Student: The target is a putative methyltransferase from Paenibacillus.

Target sequence: MGAKPIKRHFFTKDSVKHYSQIQRTGDILPKPARIIVSKDYWSDVGGWRGWETISIYDKKFEDWEYAYAVYDEILRRADPGSVKER

Starting minibinder: SDDEEVERHIEEKAYANLKSNIKYGLSKGISKKEIEKKADETIEKLIKEYKSFYPDEQDDPDFIKAANKLKKKLQKLKKKLYKELLKEHLNQ

Predicted complex (target, then binder):
Amino acid sequence: MGAKPIKRHFFTKDSVKHYSQIQRTGDILPKPARIIVSKDYWSDVGGWRGWETISIYDKKFEDWEYAYAVYDEILRRADPGSVKER
Amino acid sequence: SDDEEVERHIEEKAYANLKSNIKYGLSKGISKKEIEKKADETIEKLIKEYKSFYPDEQDDPDFIKAANKLKKKLQKLKKKLYKELLKEHLNQ
């Protein structure tokens, strides 16, 4: 049984692109649910500039109902209208 | 589709980042070889980001093929942008 995303969304928060997913952790962990949220940031290293990504949330959950509630709350706090329905 | 949105996301970032890398390198008189090295590093980061959208598919041969196809597409974009930006740079 592999770790597949159950849901994944693009959205913005404060006009910054975010990517979220909720997935199974796999067979070897006692917490079967995992939520990851990443965001883009503008990097500038010695003049070499560009959009990079960083994980801002990565947590595992024992309870699927709670994990889904957390995931829905993350999407609820997104900029209005920025979450595309799937 | 969701897959199209992921690819568009990566391609849009590639356009922005590669353009920034090449413009900066040309403005500083950095060699084509070194500019392309930086651009290749940018492409590798973007391919790593692409793969992060599919955490359960890393060892799937069809996914590996799709990621390599996207990487080739970004390499073509790099070459196209280098030509265009060099021409623009020389006209300044």
């Amino acid at each position: 049984m592999g770790a597949k995303p159950i849901k994944r969304h693009f959205f913005t928060k404060d006009s910054v692109k975010h990517y979220s997913q909720i997935q199974r952790t796999g067979d070897i962990l006692p917490k079967p649910a995992r939520i990851i949220v990443s965001k883009d940031y503008w990097s500038d290293v010695g003049g070499w500039r560009g959009w990079e990504t960083i994980s801002i949330y990565d947590k595992k959950f024992e309870d699927w109902e709670y994990a889904y509630a957390v995931y829905d709350e993350i999407l609820r706090r997104a900029d209005p209208g920025s979450v595309k329905e799937r | 589709s969701d897959d199209e949105e992921v690819e568009r996301h990566i391609e849009e970032k590639a356009y922005a980042n590669l353009k920034s890398n090449i413009k900066y390198g040309l403005s500083k008189g950095i060699s084509k070889k070194e500019i392309e090295k930086k651009a290749d590093e940018t492409i590798e980061k973007l391919i790593k980001e692409y793969k992060s959208f599919y955490p359960d598919e890393q060892d799937d041969p069809d996914f590996i093929k799709a990621a390599n196809k996207l990487k080739k597409k970004l390499q073509k974009l790099k070459k196209k942008l280098y030509k265009e930006l060099l021409k623009e740079h020389l006209n300044q």

All structures and outcomes here are computed, with no affinity measured.

In the first step, binder Y54 sits in a loop against target R8. What's the verdict on Y54W?

Tutor: Unfavourable, with weaker predicted binding. Tryptophan still rests on R8. Binder N21 gains a hydrogen bond to the target's R49 backbone, but binder D3 loses its salt bridge to R8, so the larger ring may disturb that arginine's pairing.

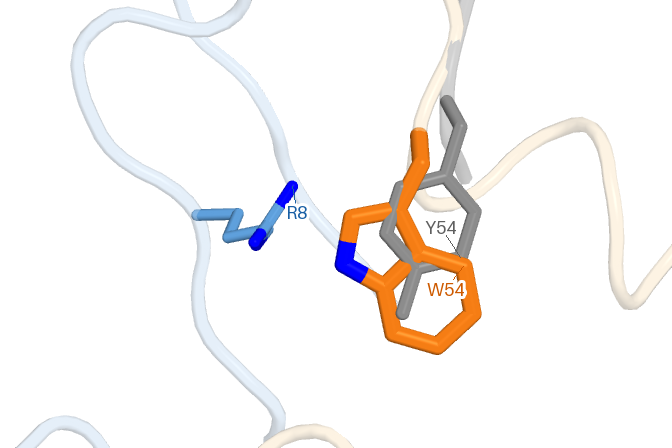
Y54W beside target R8, with the old side chain gray, the new one orange and target residues blue. Throughout, dashed lines are the polar contacts of just the one model drawn; the text goes by what most predictions agree on, which may be fewer bonds.

Student: Binder F53, in helix 2, touches target F10 and Y19, and its backbone hydrogen-bonds to R8. Does F53W do anything to binding?

Tutor: Yes, it is predicted to weaken it. Tryptophan contacts target R8, F10, Y19 and R86, but the backbone bond disappears, as do binder D2's salt bridge to R8 and binder E5's contact with F10. The extra bulk probably displaces its neighbours.

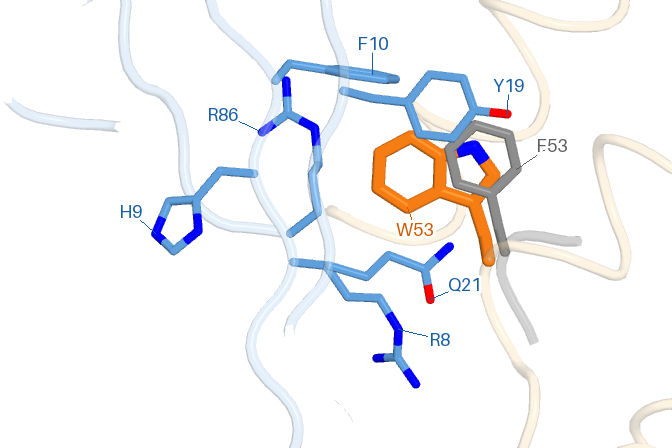
F53W among target R8, F10, Y19 and R86.

Student: Binder H9, in helix 1, lies against target F10 and K17. Is H9Y a gain-of-affinity mutation?

Tutor: Yes, predicted affinity improves, and it becomes the running best. Tyrosine keeps both contacts, reaches target Y19 and D40, and hydrogen-bonds to D40 and T53. Its longer ring and hydroxyl seem to suit this partly aromatic, partly polar patch, outweighing two salt bridges and a backbone bond lost elsewhere.

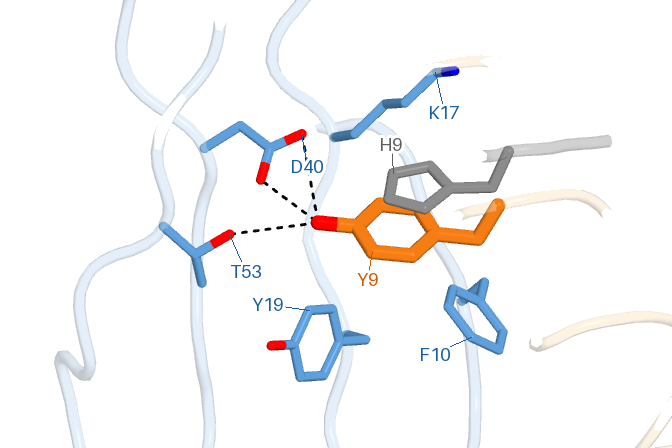
H9Y with target F10, K17, Y19, D40 and T53.

Student: Binder E12 and K45 form salt bridges with target K17 and E52, respectively. Claim: E12D/K45H and the running best bind about equally. True or false?

Tutor: False; the variant is predicted to bind worse. Aspartate keeps the bridge to K17, while histidine makes only a hydrogen bond to E52. Losing that charge pair could explain it, but neither mutation is tested alone.

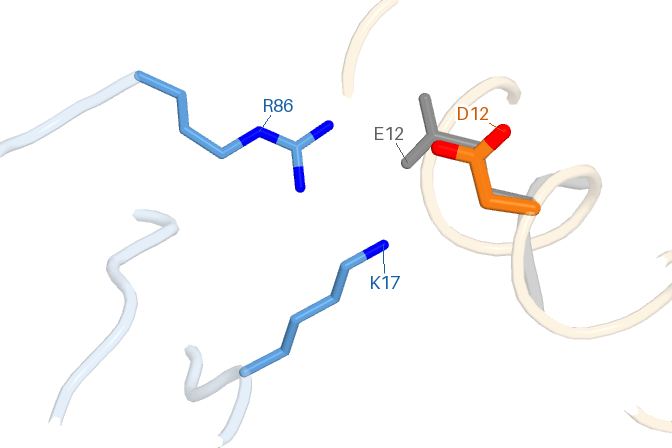
E12D near target K17 and R86.

Student: In the running best, binder F53 nestles among target R8, F10, Y19 and Q21. Could F53T weaken the interaction?

Tutor: Yes, the predicted loss is large. Threonine bonds to R8 through its backbone but packs against Y19 alone. Binder V6 also leaves target F10, and binder Y9 and E49 each lose a hydrogen bond. A short, polar side chain probably leaves this site underfilled.

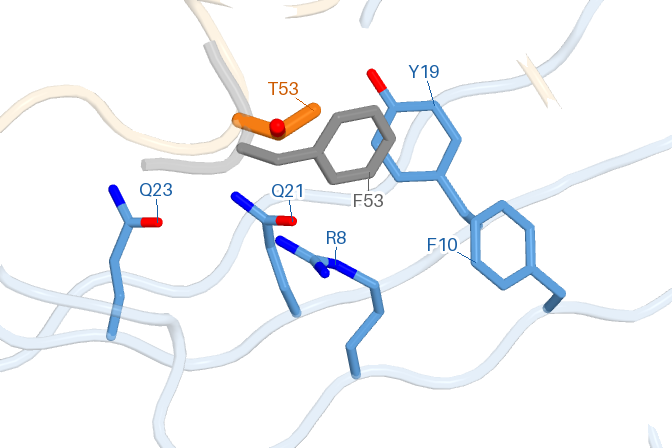
F53T with target R8, F10, Y19 and Q21.

Student: Binder A16, in helix 1, only grazes target W51. What's the verdict on A16F?

Tutor: Neutral. Predicted binding is about the same, so alanine stays. Phenylalanine meets target W42 and W51, but binder N17 stops packing against W51. One contact may simply be traded for another.

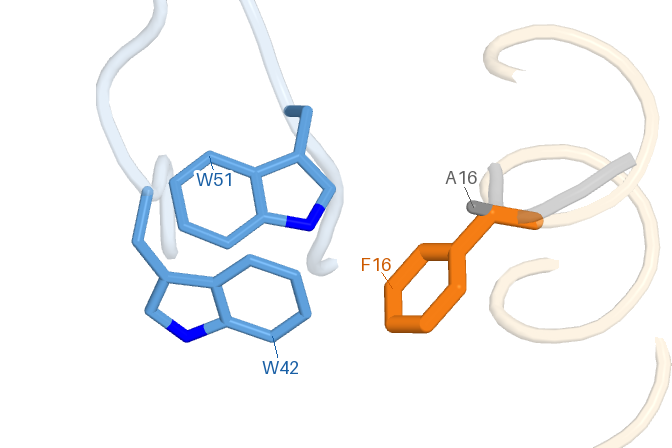
A16F beside target W42 and W51.

Student: Binder Y9 touches target F10, K17 and Y19 and hydrogen-bonds to D40 and T53. Binder E49 hydrogen-bonds to target Y19 and T53, close to the like-charged D40. Does Y9L/E49R affect binding?

Tutor: Yes, it greatly weakens predicted binding. The variant has no reliable placement on the target, so its contacts can't be read. Leucine lacks the hydroxyl and arginine reverses a charge, which could disrupt this polar network, but their effects can't be separated.

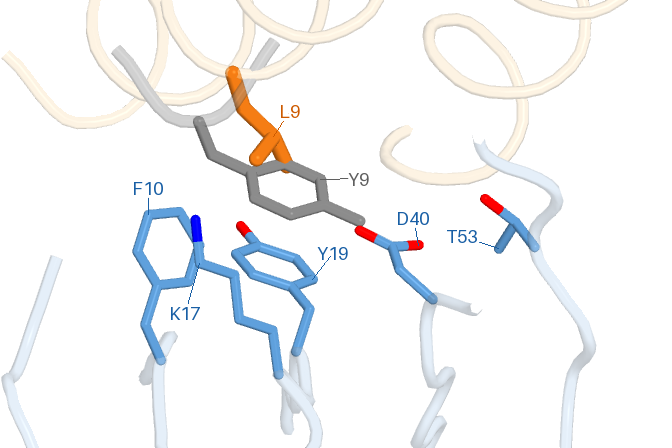
The Y9L mutation with target F10, K17, Y19, D40 and T53.

Student: Binder N21, in helix 1, touches target W48, while binder A66, in helix 3, has no lasting target contact. Does N21Y/A66L gain affinity?

Tutor: Yes, predicted affinity improves, and both mutations carry forward. Tyrosine lies against target W48 and R49, though binder Y9 loses its bond to T53. A ring is a plausible partner for tryptophan and arginine. L66 stays off the interface but could support the fold, so neither gets sole credit.

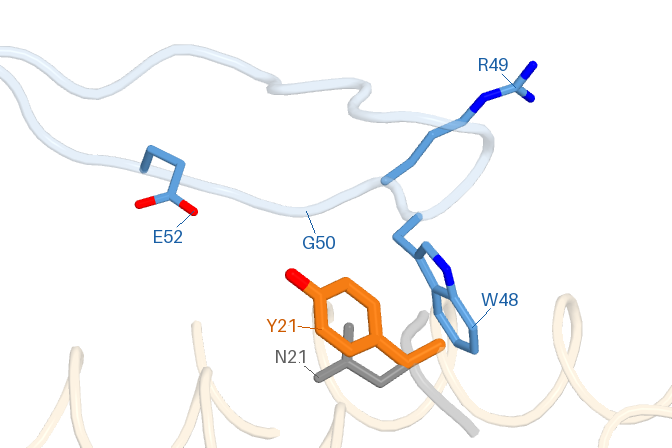
N21Y beside target W48 and R49.

Student: Binder Y9 now touches target F10 and Y19 and bonds to D40, while binder Y21 covers W48 and R49. Claim: Y9M/Y21L binds about as well as the running best. True or false?

Tutor: False; it is predicted to bind far worse, with no dependable binding arrangement. Both aromatic rings and their hydroxyls go at once. That suggests at least one tyrosine matters, without showing which.

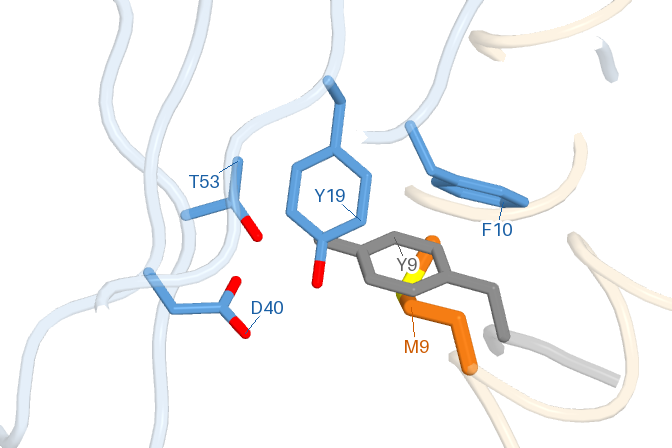
The Y9M mutation with target F10, Y19, D40 and T53.

Student: Binder F53 still contacts target R8, F10, Y19 and Q21. Could F53W weaken the interaction in this newer background?

Tutor: Yes, the prediction is again weaker. Tryptophan keeps F10 and Y19 and makes a backbone bond to R8, and binder P55 picks up target P5. However, binder V6 loses both R8 and F10, which again suggests crowding.

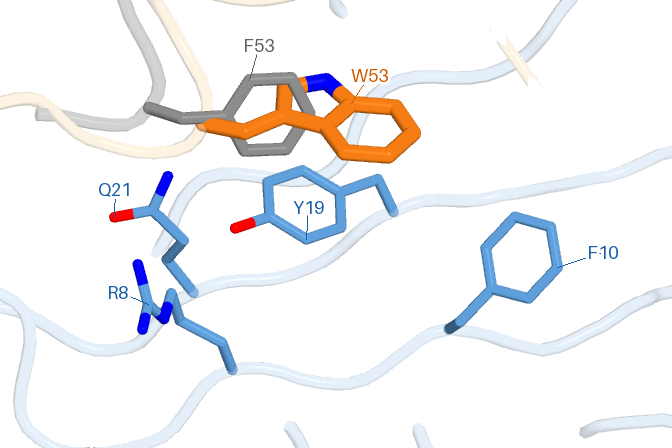
F53W with target R8, F10, Y19 and Q21.

Student: Binder E49, in helix 2, touches and hydrogen-bonds to target Y19 and T53, with the acidic D40 nearby. What's the verdict on E49K?

Tutor: Unfavourable, with weaker predicted binding. Lysine still touches T53 and bonds to target S38, but both original hydrogen bonds vanish, and binder V6, Y9 and F53 each lose a contact. Glutamate's bonding seems worth more than relief of the repulsion with D40.

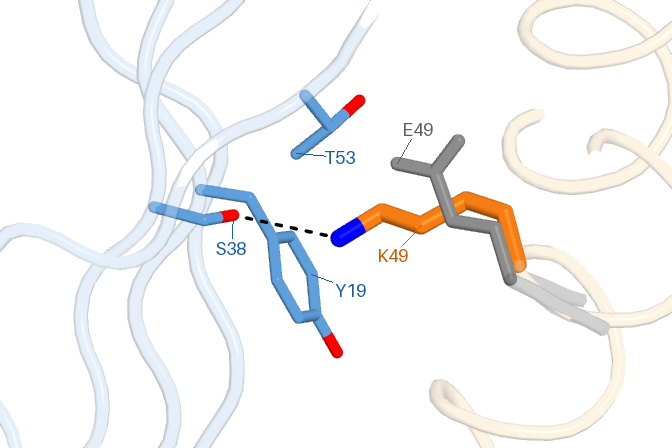
E49K with target Y19, S38 and T53.

Student: Binder G25, in helix 1, just brushes target W48. Does G25A do anything to binding at all?

Tutor: Yes, predicted binding drops sharply. Alanine makes no consistent target contact. Binder Y24 loses target W48 and its bond to the G46 backbone, and replaces binder Y21 against R49. Binder Y9 regains its bond to T53, yet the loss remains large. Even a methyl group may prevent a close fit around W48.

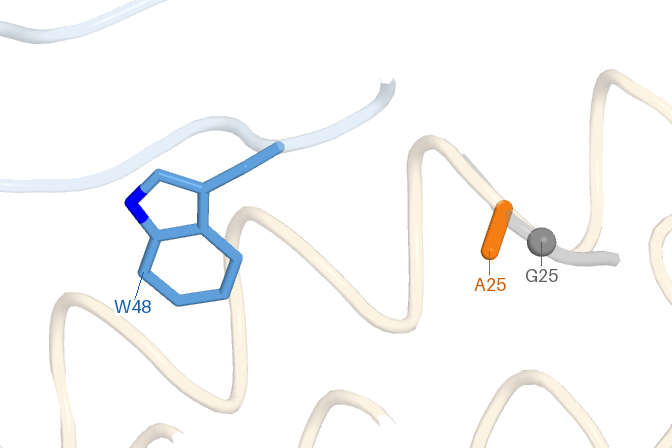
G25A beside target W48.

Student: Back to binder F53, against target R8, F10, Y19 and Q21. Is F53M a gain-of-affinity mutation?

Tutor: Yes, predicted affinity improves, making this the running best. Methionine keeps F10 and Y19 and bonds to R8 through its backbone. Binder D2 and Y54 gain polar links to R8, and binder S52 a backbone bond to Q21, although binder Y9 and E49 lose interactions with Y19. A flexible hydrophobic chain may fill what threonine cannot, without tryptophan's bulk.

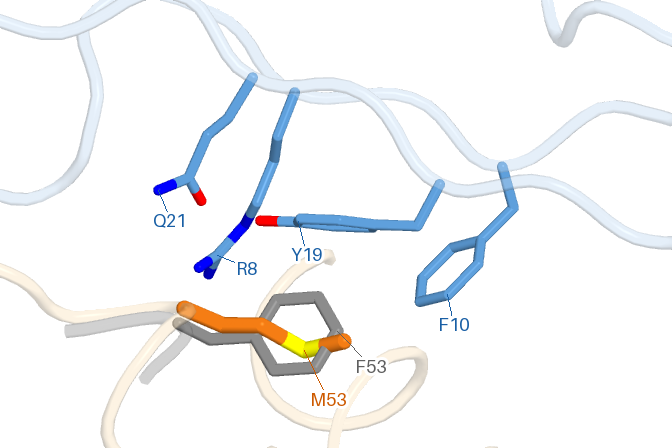
F53M with target R8, F10, Y19 and Q21.

Student: Binder K13, in helix 1, forms a salt bridge with target D40, bonds to T53 and lies against W51. Claim: K13V and the running best bind about equally. True or false?

Tutor: False; predicted binding is far worse, and no trustworthy complex emerges. Valine has neither lysine's reach nor its charge, so it presumably cannot maintain those interactions.

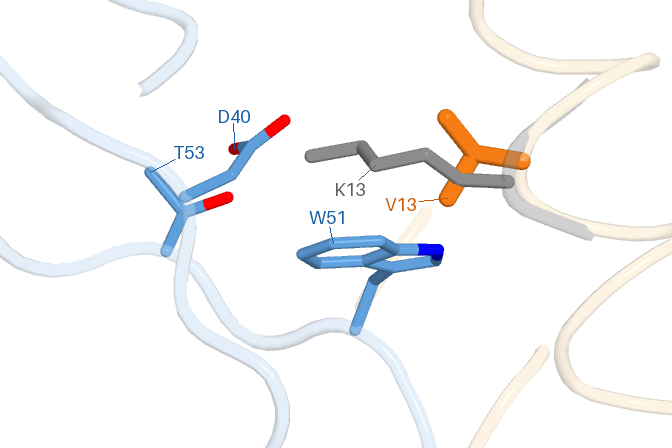
K13V laid onto the earlier design's pose, with target D40, W51 and T53.

Student: Binder N17, in the same helix, touches target G50 and W51 and hydrogen-bonds to the W51 backbone. Could N17V weaken the interaction?

Tutor: Yes, severely, according to the prediction, which leaves the binder's placement uncertain. Valine is similar in size, but its side chain cannot hydrogen-bond, and it may leave that backbone group without a partner.

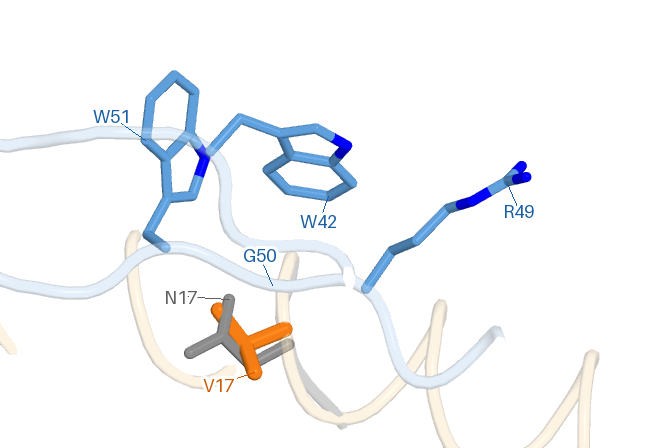
N17V laid onto the earlier design's pose, with target W42, R49, G50 and W51.

Student: Binder D3, near the start of helix 1, forms salt bridges with target K4 and R8. What's the verdict on D3I?

Tutor: Unfavourable, with weaker predicted binding. Isoleucine finds no stable contact. Binder Y9 and E49 recover their interactions with target Y19, but binder S52 loses its bond to Q21 and binder M53 leaves F10. This basic patch appears to prefer an acid.

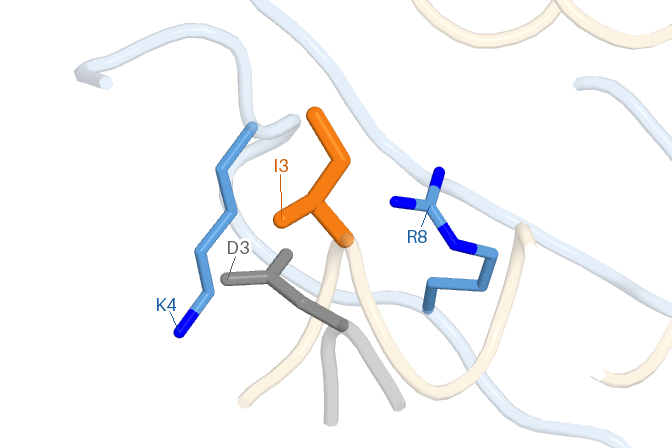
D3I near target K4 and R8.

Student: Which design is best overall?

Tutor: The one carrying H9Y/N21Y/F53M/A66L. It is predicted to bind far better than the start, with a confidently modelled interface.

Final sequence: SDDEEVERYIEEKAYANLKSYIKYGLSKGISKKEIEKKADETIEKLIKEYKSMYPDEQDDPDFIKLANKLKKKLQKLKKKLYKELLKEHLNQ

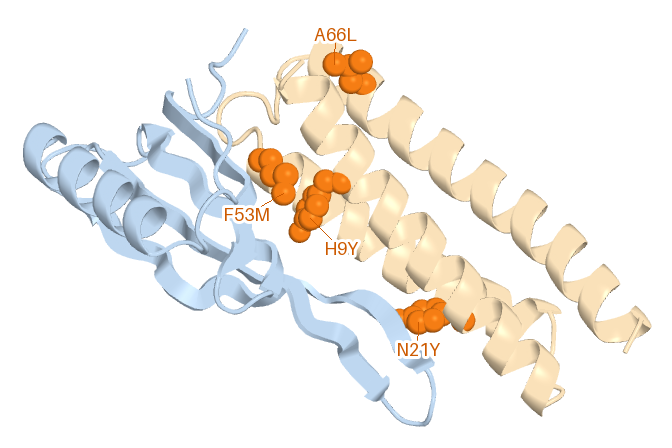
The final complex, with the target pale blue, the binder pale orange and side chains that differ from the start as orange spheres.

Student: What does this target want from a binder?

Tutor: The predictions favor a polar core along binder helix 1: tyrosine at 9 and lysine at 13 engaging target D40, and asparagine at 17 bonding to the W51 backbone. Around target W48, they favor glycine at binder 25, with Y24 beside it and probably tyrosine at 21, whose gain comes together with A66L.

Against target F10 and Y19, binder position 53 does best with a flexible hydrophobic side chain, methionine. The predictions also favor keeping binder D3 by target K4 and R8, binder E49 by T53 and, less certainly, binder K45 by E52.

They discourage tryptophan at binder 53 or 54, threonine at 53, a positive charge at 49, even a methyl at 25, and aliphatic replacements for the polar residues at 3, 13 and 17. Added contact alone, as at binder 16, need not improve predicted binding.